A nanobody against a fish MIF4G domain

The target was MIF4G domain-containing protein B-like from Clupeocephala, possibly a single domain of it: MRLHSVQNCSELFEHLTVSFELSNVIVDQSLKDQIFSREAGRICYTIIQAEAKQTNGNVFRRNLLNRLQQKFKAREETRKRSTQEWVCLVSFICNIFDYLKVKNCLLF

The binder was a nanobody of 121 residues, which began as: QVQLQESGGGLVQAGGSLRLSCAASRSIRRWLLINWYRQPPGMQRELVATIIIPPITFYADSVKGRFTISRDRARNTVYLQMNSLKPEDTGVYYCNAFQNPRFRGEFEDYWGQGTQVTVSS

The two are predicted to dock like this:
């Protein structure tokens, strides 16, 4: 276990918070903007790869997958409520699978 | 309330360069996700470039190697450096940003009004 200064502990907390918040923002934008959703899988993949190179680097990936599971479970209500959000969800999931290929099958 | 203002557009010959700026009307401490979009004449808006808080950048295939997105946190400004411009790059360029605080699972996004870029052949 690495023991660091008060600044290092504060920086770690901020990093984890930013990773969590970033995953939320990307999911929300991907569900409301079809143009963004078509590119979001590449963005997510790059963030996941960059995060994996760091100690304890799974906050973004874990929250992303949790949020996608929640949205997927609610997909029928989404389809009834908003065709645009439904199309965005499908585009986002398909784009993520394209970038997470074999590993995507294991993650979902 | 934050407002975004793009600047730096104009008329340029093919092969030329422009630098677009996107400045916030007040200080934003955390710009989580910042995008540049463009809308060519008579066409659908398209995503051009993205930068996130870790300075990881993303580009549309059509602009890779020619455009560079960067952020100056001290000036609260994001830039899009556009080199080797082509007539196909003509359009209105918009910046779009997302920030904290986020409340009850909601976030606030902000859009500029756009800046015209025209690339002549």
């Amino acid at each position: 276990m690495r023991l660091h200064s008060v600044q290092n502990c504060s920086e770690l907390f901020e990093h984890l918070t930013v990773s969590f918040e970033l995953s939320n923002v990307i999911v929300d934008q991907s569900l409301k903007d079809q143009i963004f959703s078509r590119e979001a899988g590449r963005i997510c993949y790059t963030i996941i790869q960059a995060e994996a190179k760091q100690t304890n680097g799974n906050v973004f990936r874990r929250n992303l997958l949790n949020r996608l599971q929640q949205k997927f479970k609610a997909r029928e209500e989404t389809r009834k409520r908003s065709t645009q959000e439904w199309v965005c969800l499908v585009s986002f999931i398909c784009n993520i699978f394209d970038y997470l290929k074999v590993k995507n099958c294991l993650l979902f | 309330q934050v407002q975004l203002q793009e600047s730096g557009g104009g008329l340029v010959q093919a092969g030329g360069s422009l630098r677009l700026s996107c400045a916030a009307s007040r200080s934003i401490r955390r710009w989580l996700l910042i995008n540049w979009y463009r809308q060519p004449p008579g066409m659908q808006r398209e995503l051009v470039a993205t930068i996130i808080i870790p300075p990881i950048t993303f580009y549309a295939d059509s602009v890779k190697g020619r455009f560079t997105i960067s952020r100056d946190r001290a000036r609260n400004t994001v830039y899009l450096q556009m080199n080797s411009l082509k007539p196909e790059d003509t359009g209105v360029y918009y910046c779009n940003a997302f920030q904290n605080p986020r409340f009850r699972g909601e976030f606030e996004d902000y859009w500029g009004q756009g800046t015209q870029v025209t690339v002549s052949s």

The site was a largely helical surface of the target. It offered a hydrophobic patch, including L22, V25, I35, F36, I43 and I47, among charged residues such as E21, D28, K32, E39 and R42. The nanobody met it with all three CDR loops and part of its framework.

All structures and binding outcomes here came from computer prediction, and nothing was measured in the laboratory. Numbering runs sequentially along each chain, with no antibody scheme. Every replacement was in the binder, and each variant was compared with its parent, the best design up to that point.

With the starting design as the baseline, I52L, F107V and D109E lowered predicted affinity. In CDR2, leucine 52 touched the target's L22 and I47 just as isoleucine had, and in CDR3, glutamate 109 kept the salt bridge to the target's K32. The visible change was at CDR3 position 107, where the phenylalanine had lain against D28 and K32 and the short valine reached only V25. Losing the ring's broad surface may have been the cost.

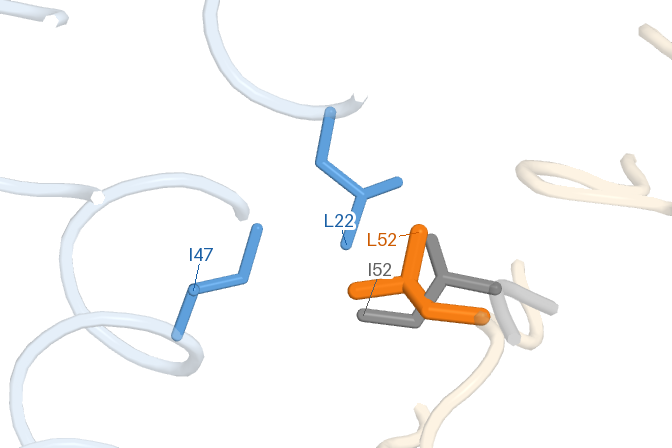
I52L beside the target's L22 and I47, with the old side chain gray, the new one orange and target residues blue. The close-ups each come from a single predicted structure, whose polar contacts are dashed; a bond that most other predictions lack is treated as absent in the text.

The effect of I52V, F98L and D109E on predicted binding was favorable. Valine 52 still met the target's L22 and I47, and leucine 98 in CDR3 still met V25 and Q29. The longer glutamate 109 kept the bridge to K32 and added a hydrogen bond to Q29. Meanwhile the binder's I56 settled onto T46, I47 and A50. Perhaps the smaller side chains let the surfaces fit more closely, though no single replacement could take the credit. This variant became the parent.

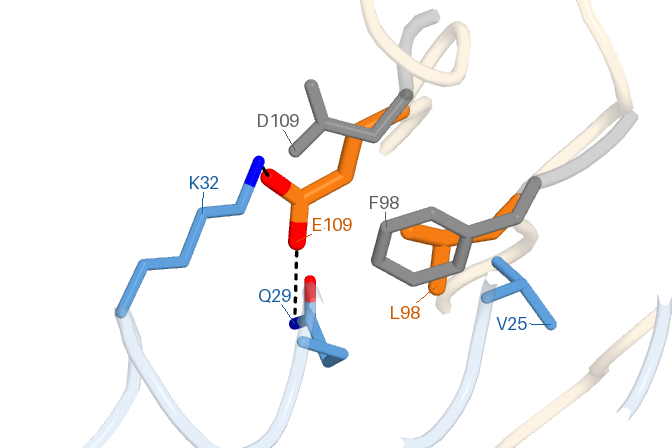
F98L and D109E with the target's V25, Q29 and K32.

For the variant with L33E, N100S and F107I, predicted affinity fell far below the parent's, and the complex could not be modelled with confidence. In the parent, L33 in CDR1 rested on the target's F36, N100 in CDR3 hydrogen-bonded to E21, and F107 now covered N24, V25 and D28. A charge against an aromatic ring, a shorter hydrogen-bond donor and a missing ring were all plausible liabilities.

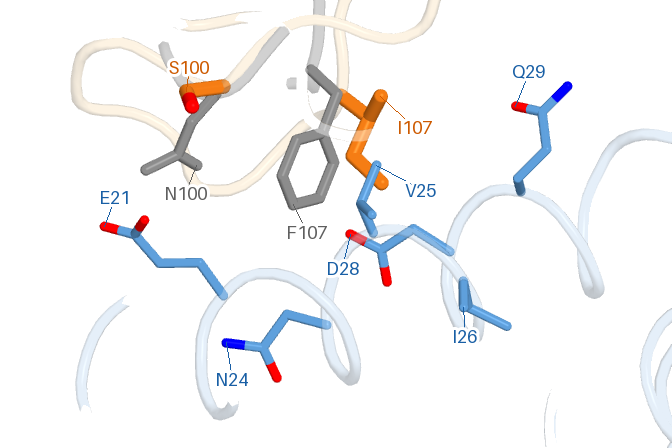
F107I and N100S laid onto the parent's pose, near the target's E21, N24, V25 and D28.

The expected effect of N35G, Y59H and N100H on affinity was strongly detrimental, again with no reliable pose. Glycine removed the CDR1 side chain that had touched the target's F36, and histidine 100 may have been poorly shaped to continue the hydrogen bond to E21. The binder's Y59, in CDR2, had only grazed R42, so its contacts explained little.

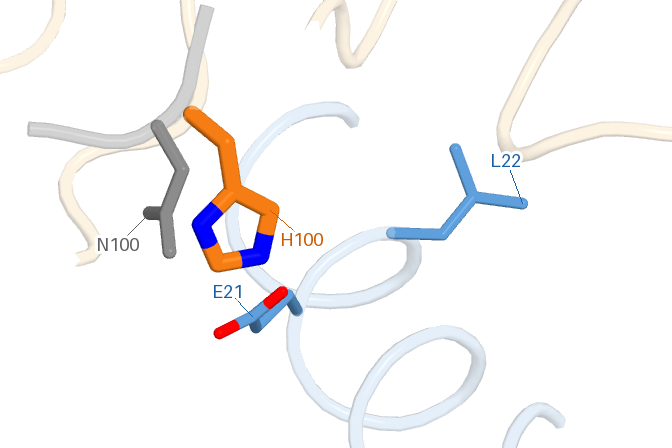
N100H laid onto the parent's pose, beside the target's E21 and L22.

Relative to the parent, R30N, V52L and F107V lowered predicted affinity. The CDR1 arginine had formed a salt bridge with the target's E21, whereas asparagine made no lasting contact. Leucine 52 kept the same partners, and valine 107 held V25 and D28 but gave up N24. Elsewhere the binder's L32 and L33 gained packing while its N35 and T50 lost theirs. Leucine 52 and valine 107 had now been part of two setbacks, always together, so their effects could not be separated.

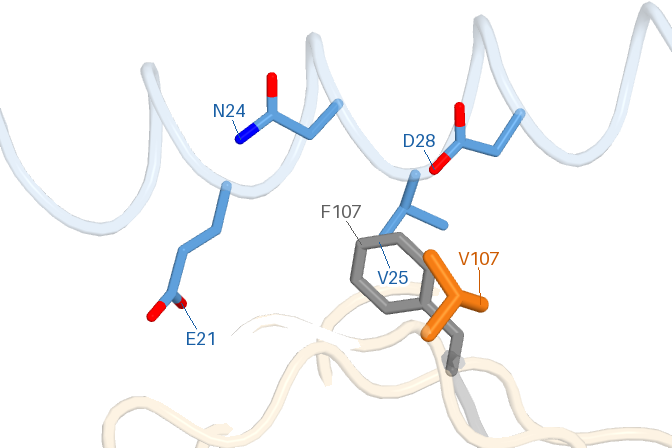
F107V with the target's E21, N24, V25 and D28.

The effect of L33H, T50R and Y59P on modelled binding was severely detrimental, leaving no trustworthy complex. The parent's L33 and its CDR2 residue T50 had faced the target's F36 and I43. A polar ring and a long charged chain were probably poor partners for those greasy residues, and proline could have distorted the backbone at 59.

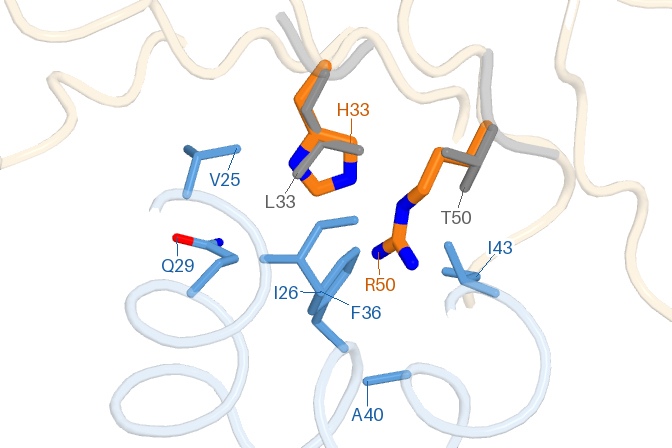
L33H and T50R laid onto the parent's pose, near the target's V25, I26, F36 and I43.

With L33W, L98N and N100R, predicted affinity decreased sharply, and the binder's placement was uncertain. Tryptophan may have been too bulky beside the target's F36, while asparagine 98 put a polar amide where leucine had covered V25 and Q29. Arginine 100 could in principle have paired with E21, but without a dependable structure there was no telling.

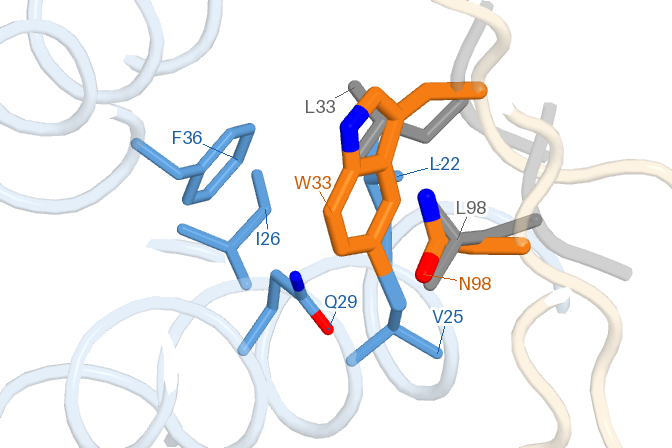
L33W and L98N with the target's L22, V25, I26, Q29 and F36.

The expected effect of L33F, V52I and N100Q was also strongly detrimental, with no convincing pose. These looked like mild changes: isoleucine 52 restored the starting residue, and glutamine lengthened the amide facing the target's E21. Phenylalanine 33 kept the position hydrophobic, so if it was responsible, the likely trouble was fitting a rigid ring beside F36.

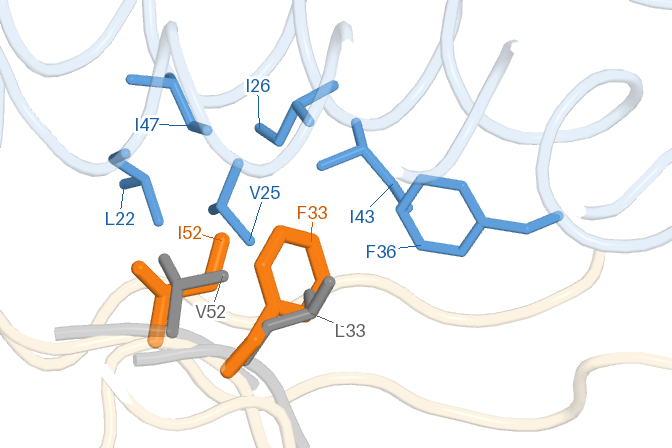
L33F and V52I among the target's L22, V25, I26, F36, I43 and I47.

Taking the parent as the baseline, L32W, P54I and F107M left predicted affinity about the same. Tryptophan 32 in CDR1 extended its reach from the target's E21 and V25 to V18 and L22, and isoleucine 54 in CDR2 met L22 where proline had made no steady contact. Methionine 107 lay on D28 and Q29, leaving N24 and V25. However, the binder's R30 and N100 lost their polar links to E21, and L98 slipped off V25. Gains and losses seemed to cancel, and the parent stayed.

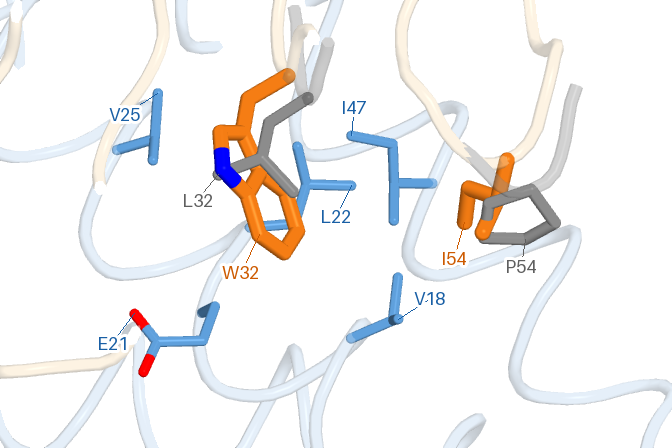
L32W and P54I with the target's V18, E21, L22, V25 and I47.

The effect of L32R, L33H and N100R on predicted binding was heavily detrimental, and no pose could be trusted. Both arginines replaced residues that had touched the target's E21, which might sound attractive. But the binder's L32 had also covered V25, and L33 had covered F36, so the variant probably sacrificed hydrophobic packing in CDR1.

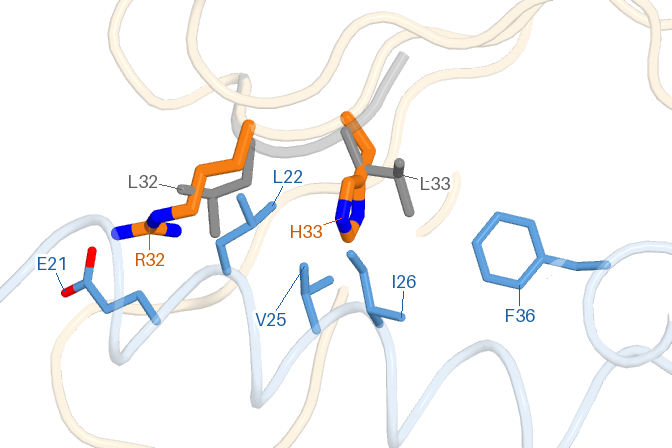
L33H and L32R laid onto the parent's pose, near the target's E21, L22, V25, I26 and F36.

For the variant with L33M, F58D and N100K, predicted affinity increased over the parent's. Methionine 33, hydrophobic but flexible, kept the target's F36 and also reached I26. In CDR2, F58 had simply rested against E39, R42 and I43, whereas aspartate formed a salt bridge with R42 and a hydrogen bond to T46 while still touching I43. Lysine 100 turned the hydrogen bond with E21 into a salt bridge. The binder's R30 lost its own bridge to E21, and N35 left F36. Each replacement made chemical sense, though their shares were unknown, and all three went forward in the new parent.

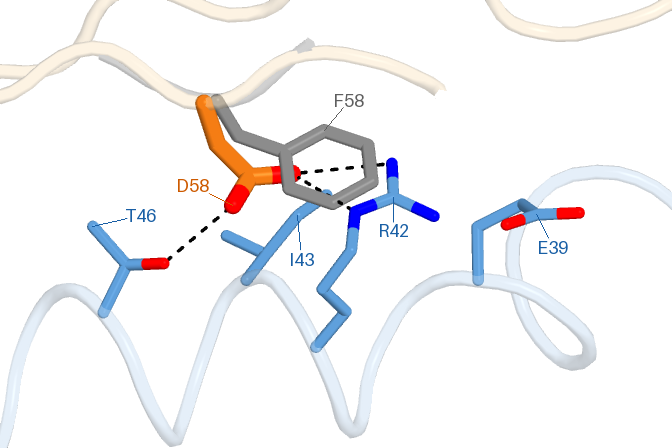
F58D with the target's E39, R42, I43 and T46.

The expected effect of M33V, F107L and E109H on affinity was strongly detrimental. Valine 33 only brushed the hydrophobic residues that methionine had reached, and leucine 107 traded the target's N24 for Q29. In this parent E109 sat near the like-charged D33 of the target; histidine removed that repulsion and kept the hydrogen bond to Q29, but any benefit was outweighed. The binder's R45 also lost a salt bridge to D33, and its L47 left F36, suggesting a looser fit overall.

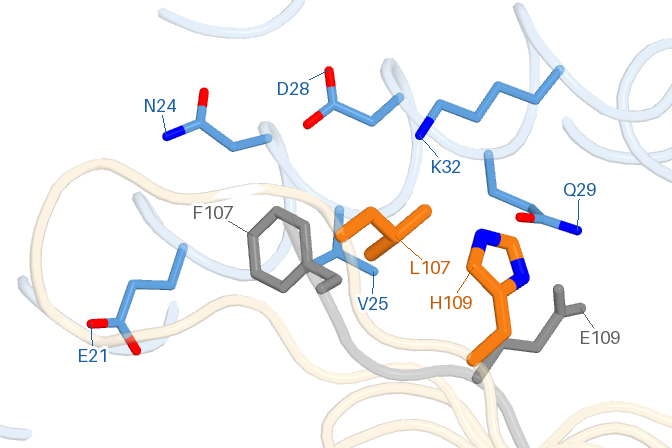
F107L and E109H near the target's N24, V25, D28, Q29 and K32.

Against the same parent, V52I, L98F and F107L greatly lowered predicted affinity. The first two restored starting residues and kept the same partners. Leucine 107 held only the target's V25, losing N24 and D28. Packing also thinned at the binder's L32, D58 and K100, and its K64 came close to the like-charged R42. Small changes in shape appeared to spread across the interface.

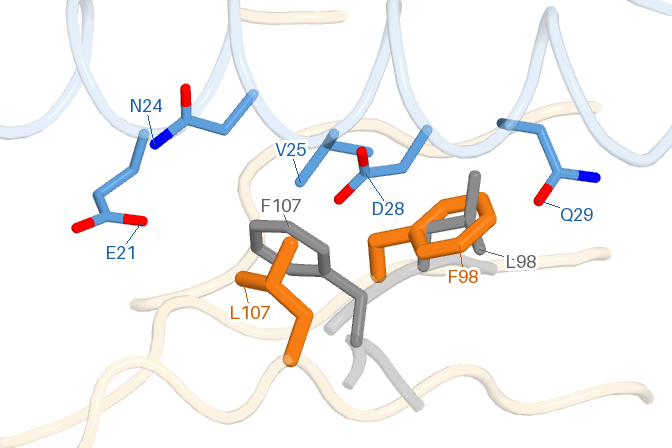
F107L and L98F with the target's E21, N24, V25, D28 and Q29.

The effect of N35L, V52Y and K100Y on computed binding was detrimental. Leucine 35 packed on the target's F36, which asparagine had hardly reached, and tyrosine 52 added I43. Yet tyrosine 100 could not keep the salt bridge to E21, and the binder's L47, T50 and I56 lost packing on F36, I43 and T46, respectively. The larger residues may simply have displaced their neighbors.

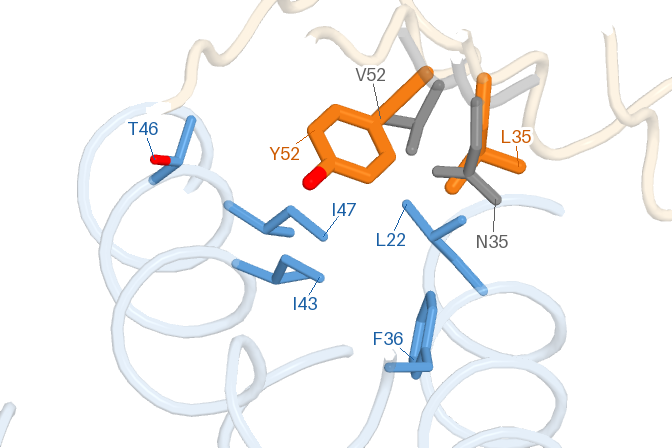
V52Y and N35L among the target's L22, F36, I43, T46 and I47.

With T50I, T57L and K100H, predicted affinity dropped far below the parent's, and the model found no dependable pose. Histidine, shorter and mostly uncharged, was unlikely to sustain lysine's bridge to the target's E21. Isoleucine 50 added bulk against I43, while the binder's T57 in CDR2 had scarcely touched T46 and offered little explanation.

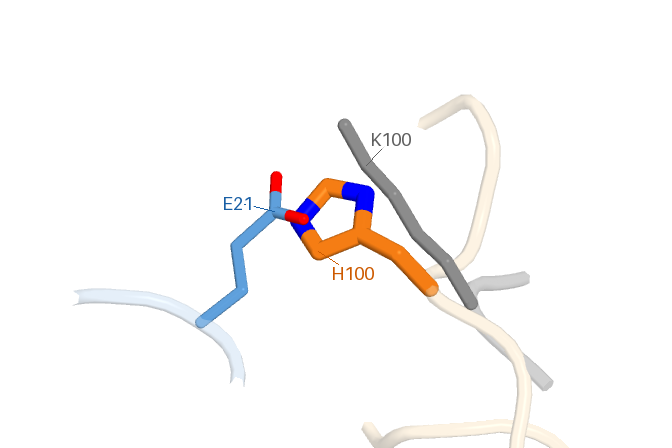
K100H beside the target's E21.

The expected effect of T50L, I56F and E109Y was strongly detrimental, and the binder shifted on the target. Leucine 50 touched T46 as well as I43, but phenylalanine 56 left T46 and I47 to lie on A50 and Q54. Tyrosine 109 packed on Q29 and F36 in place of the hydrogen bond to Q29. The binder's L32, M33 and R45 lost their links to E21, I26 and D33. Extra bulk had plausibly pushed the nanobody out of register.

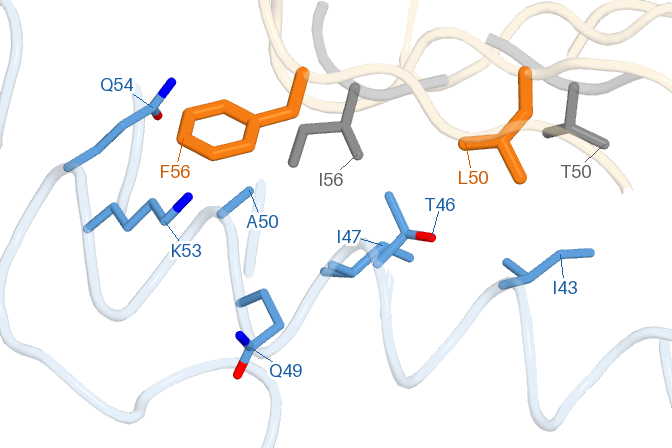
I56F and T50L near the target's I43, T46, I47, A50 and Q54.

With the parent as the baseline, L32I, I53A and L98I kept predicted affinity roughly level. Isoleucine 32 added the target's L22, isoleucine 98 retained V25 and Q29, and alanine 53 in CDR2 all but let go of V18. The binder's M33 moved from I26 toward Q29, and F107 lost D28. These positions seemed to tolerate modest aliphatic changes, and the parent was retained.

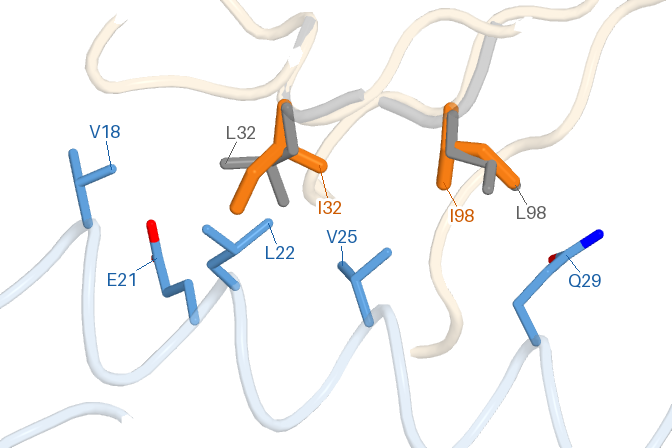
L32I and L98I with the target's V18, E21, L22, V25 and Q29.

The effect of D58Y, Y59W and F107W on predicted binding was severely detrimental. Tyrosine 58 hydrogen-bonded to the target's E39 but gave up the salt bridge to R42 and the hydrogen bond to T46. Position 59 lost a backbone hydrogen bond to R42. Tryptophan 107 gained contact with E21 and a hydrogen bond to D28, and the binder's D61 picked up R42, but these apparently could not offset the disruption in CDR2.

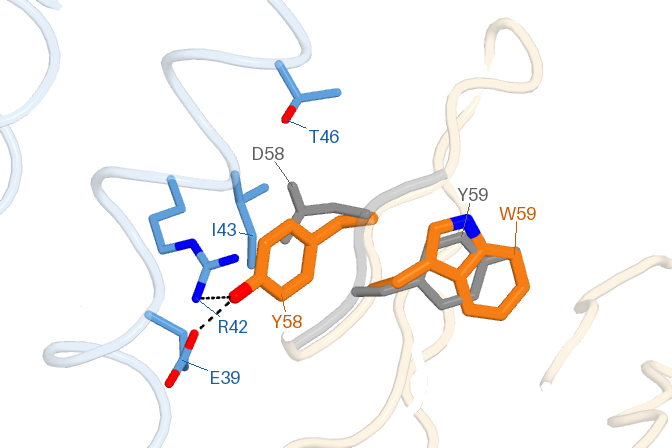
D58Y and Y59W with the target's E39, R42, I43 and T46.

The best design overall carried L33M, I52V, F58D, F98L, N100K and D109E. Its interface was modelled with confidence, and it was predicted to bind far better than the starting design: QVQLQESGGGLVQAGGSLRLSCAASRSIRRWLMINWYRQPPGMQRELVATIVIPPITDYADSVKGRFTISRDRARNTVYLQMNSLKPEDTGVYYCNALQKPRFRGEFEEYWGQGTQVTVSS

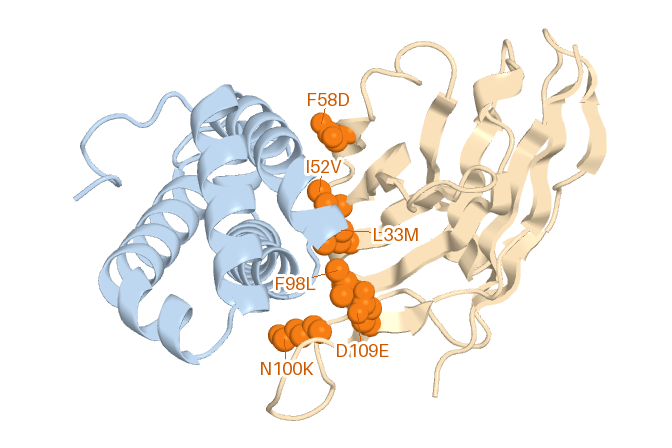
The whole final complex, with the target pale blue, the binder pale orange and the side chains that differ from the start shown as orange spheres.

So what did this target want? Replacements always came in groups, so the answer is an inference. The predictions favored closely fitting hydrophobic residues over the target's greasy patch: flexible methionine at binder position 33 against I26 and F36, valine at 52 against L22 and I47, isoleucine at 56 against T46, I47 and A50, and leucine or isoleucine at 98 against V25 and Q29. A small threonine at 50 and a phenylalanine at 107 completed the fit, while the framework's Y37, R45 and L47 covered the target's I35 and F36.

Around that patch, the predictions favored complementary polar partners: aspartate 58 for the target's R42 and T46, lysine 100 for E21, and glutamate 109 for Q29. Charge alone seemed insufficient, since both variants with arginine at 100 fared badly. Position 32 accepted several hydrophobic side chains. The changes to avoid, by these predictions, were polar, aromatic or short residues at 33, added bulk at 50, 52 or 56, replacement of Y59, and branched aliphatic residues at 107. New contacts helped little when they came at the expense of the existing fit.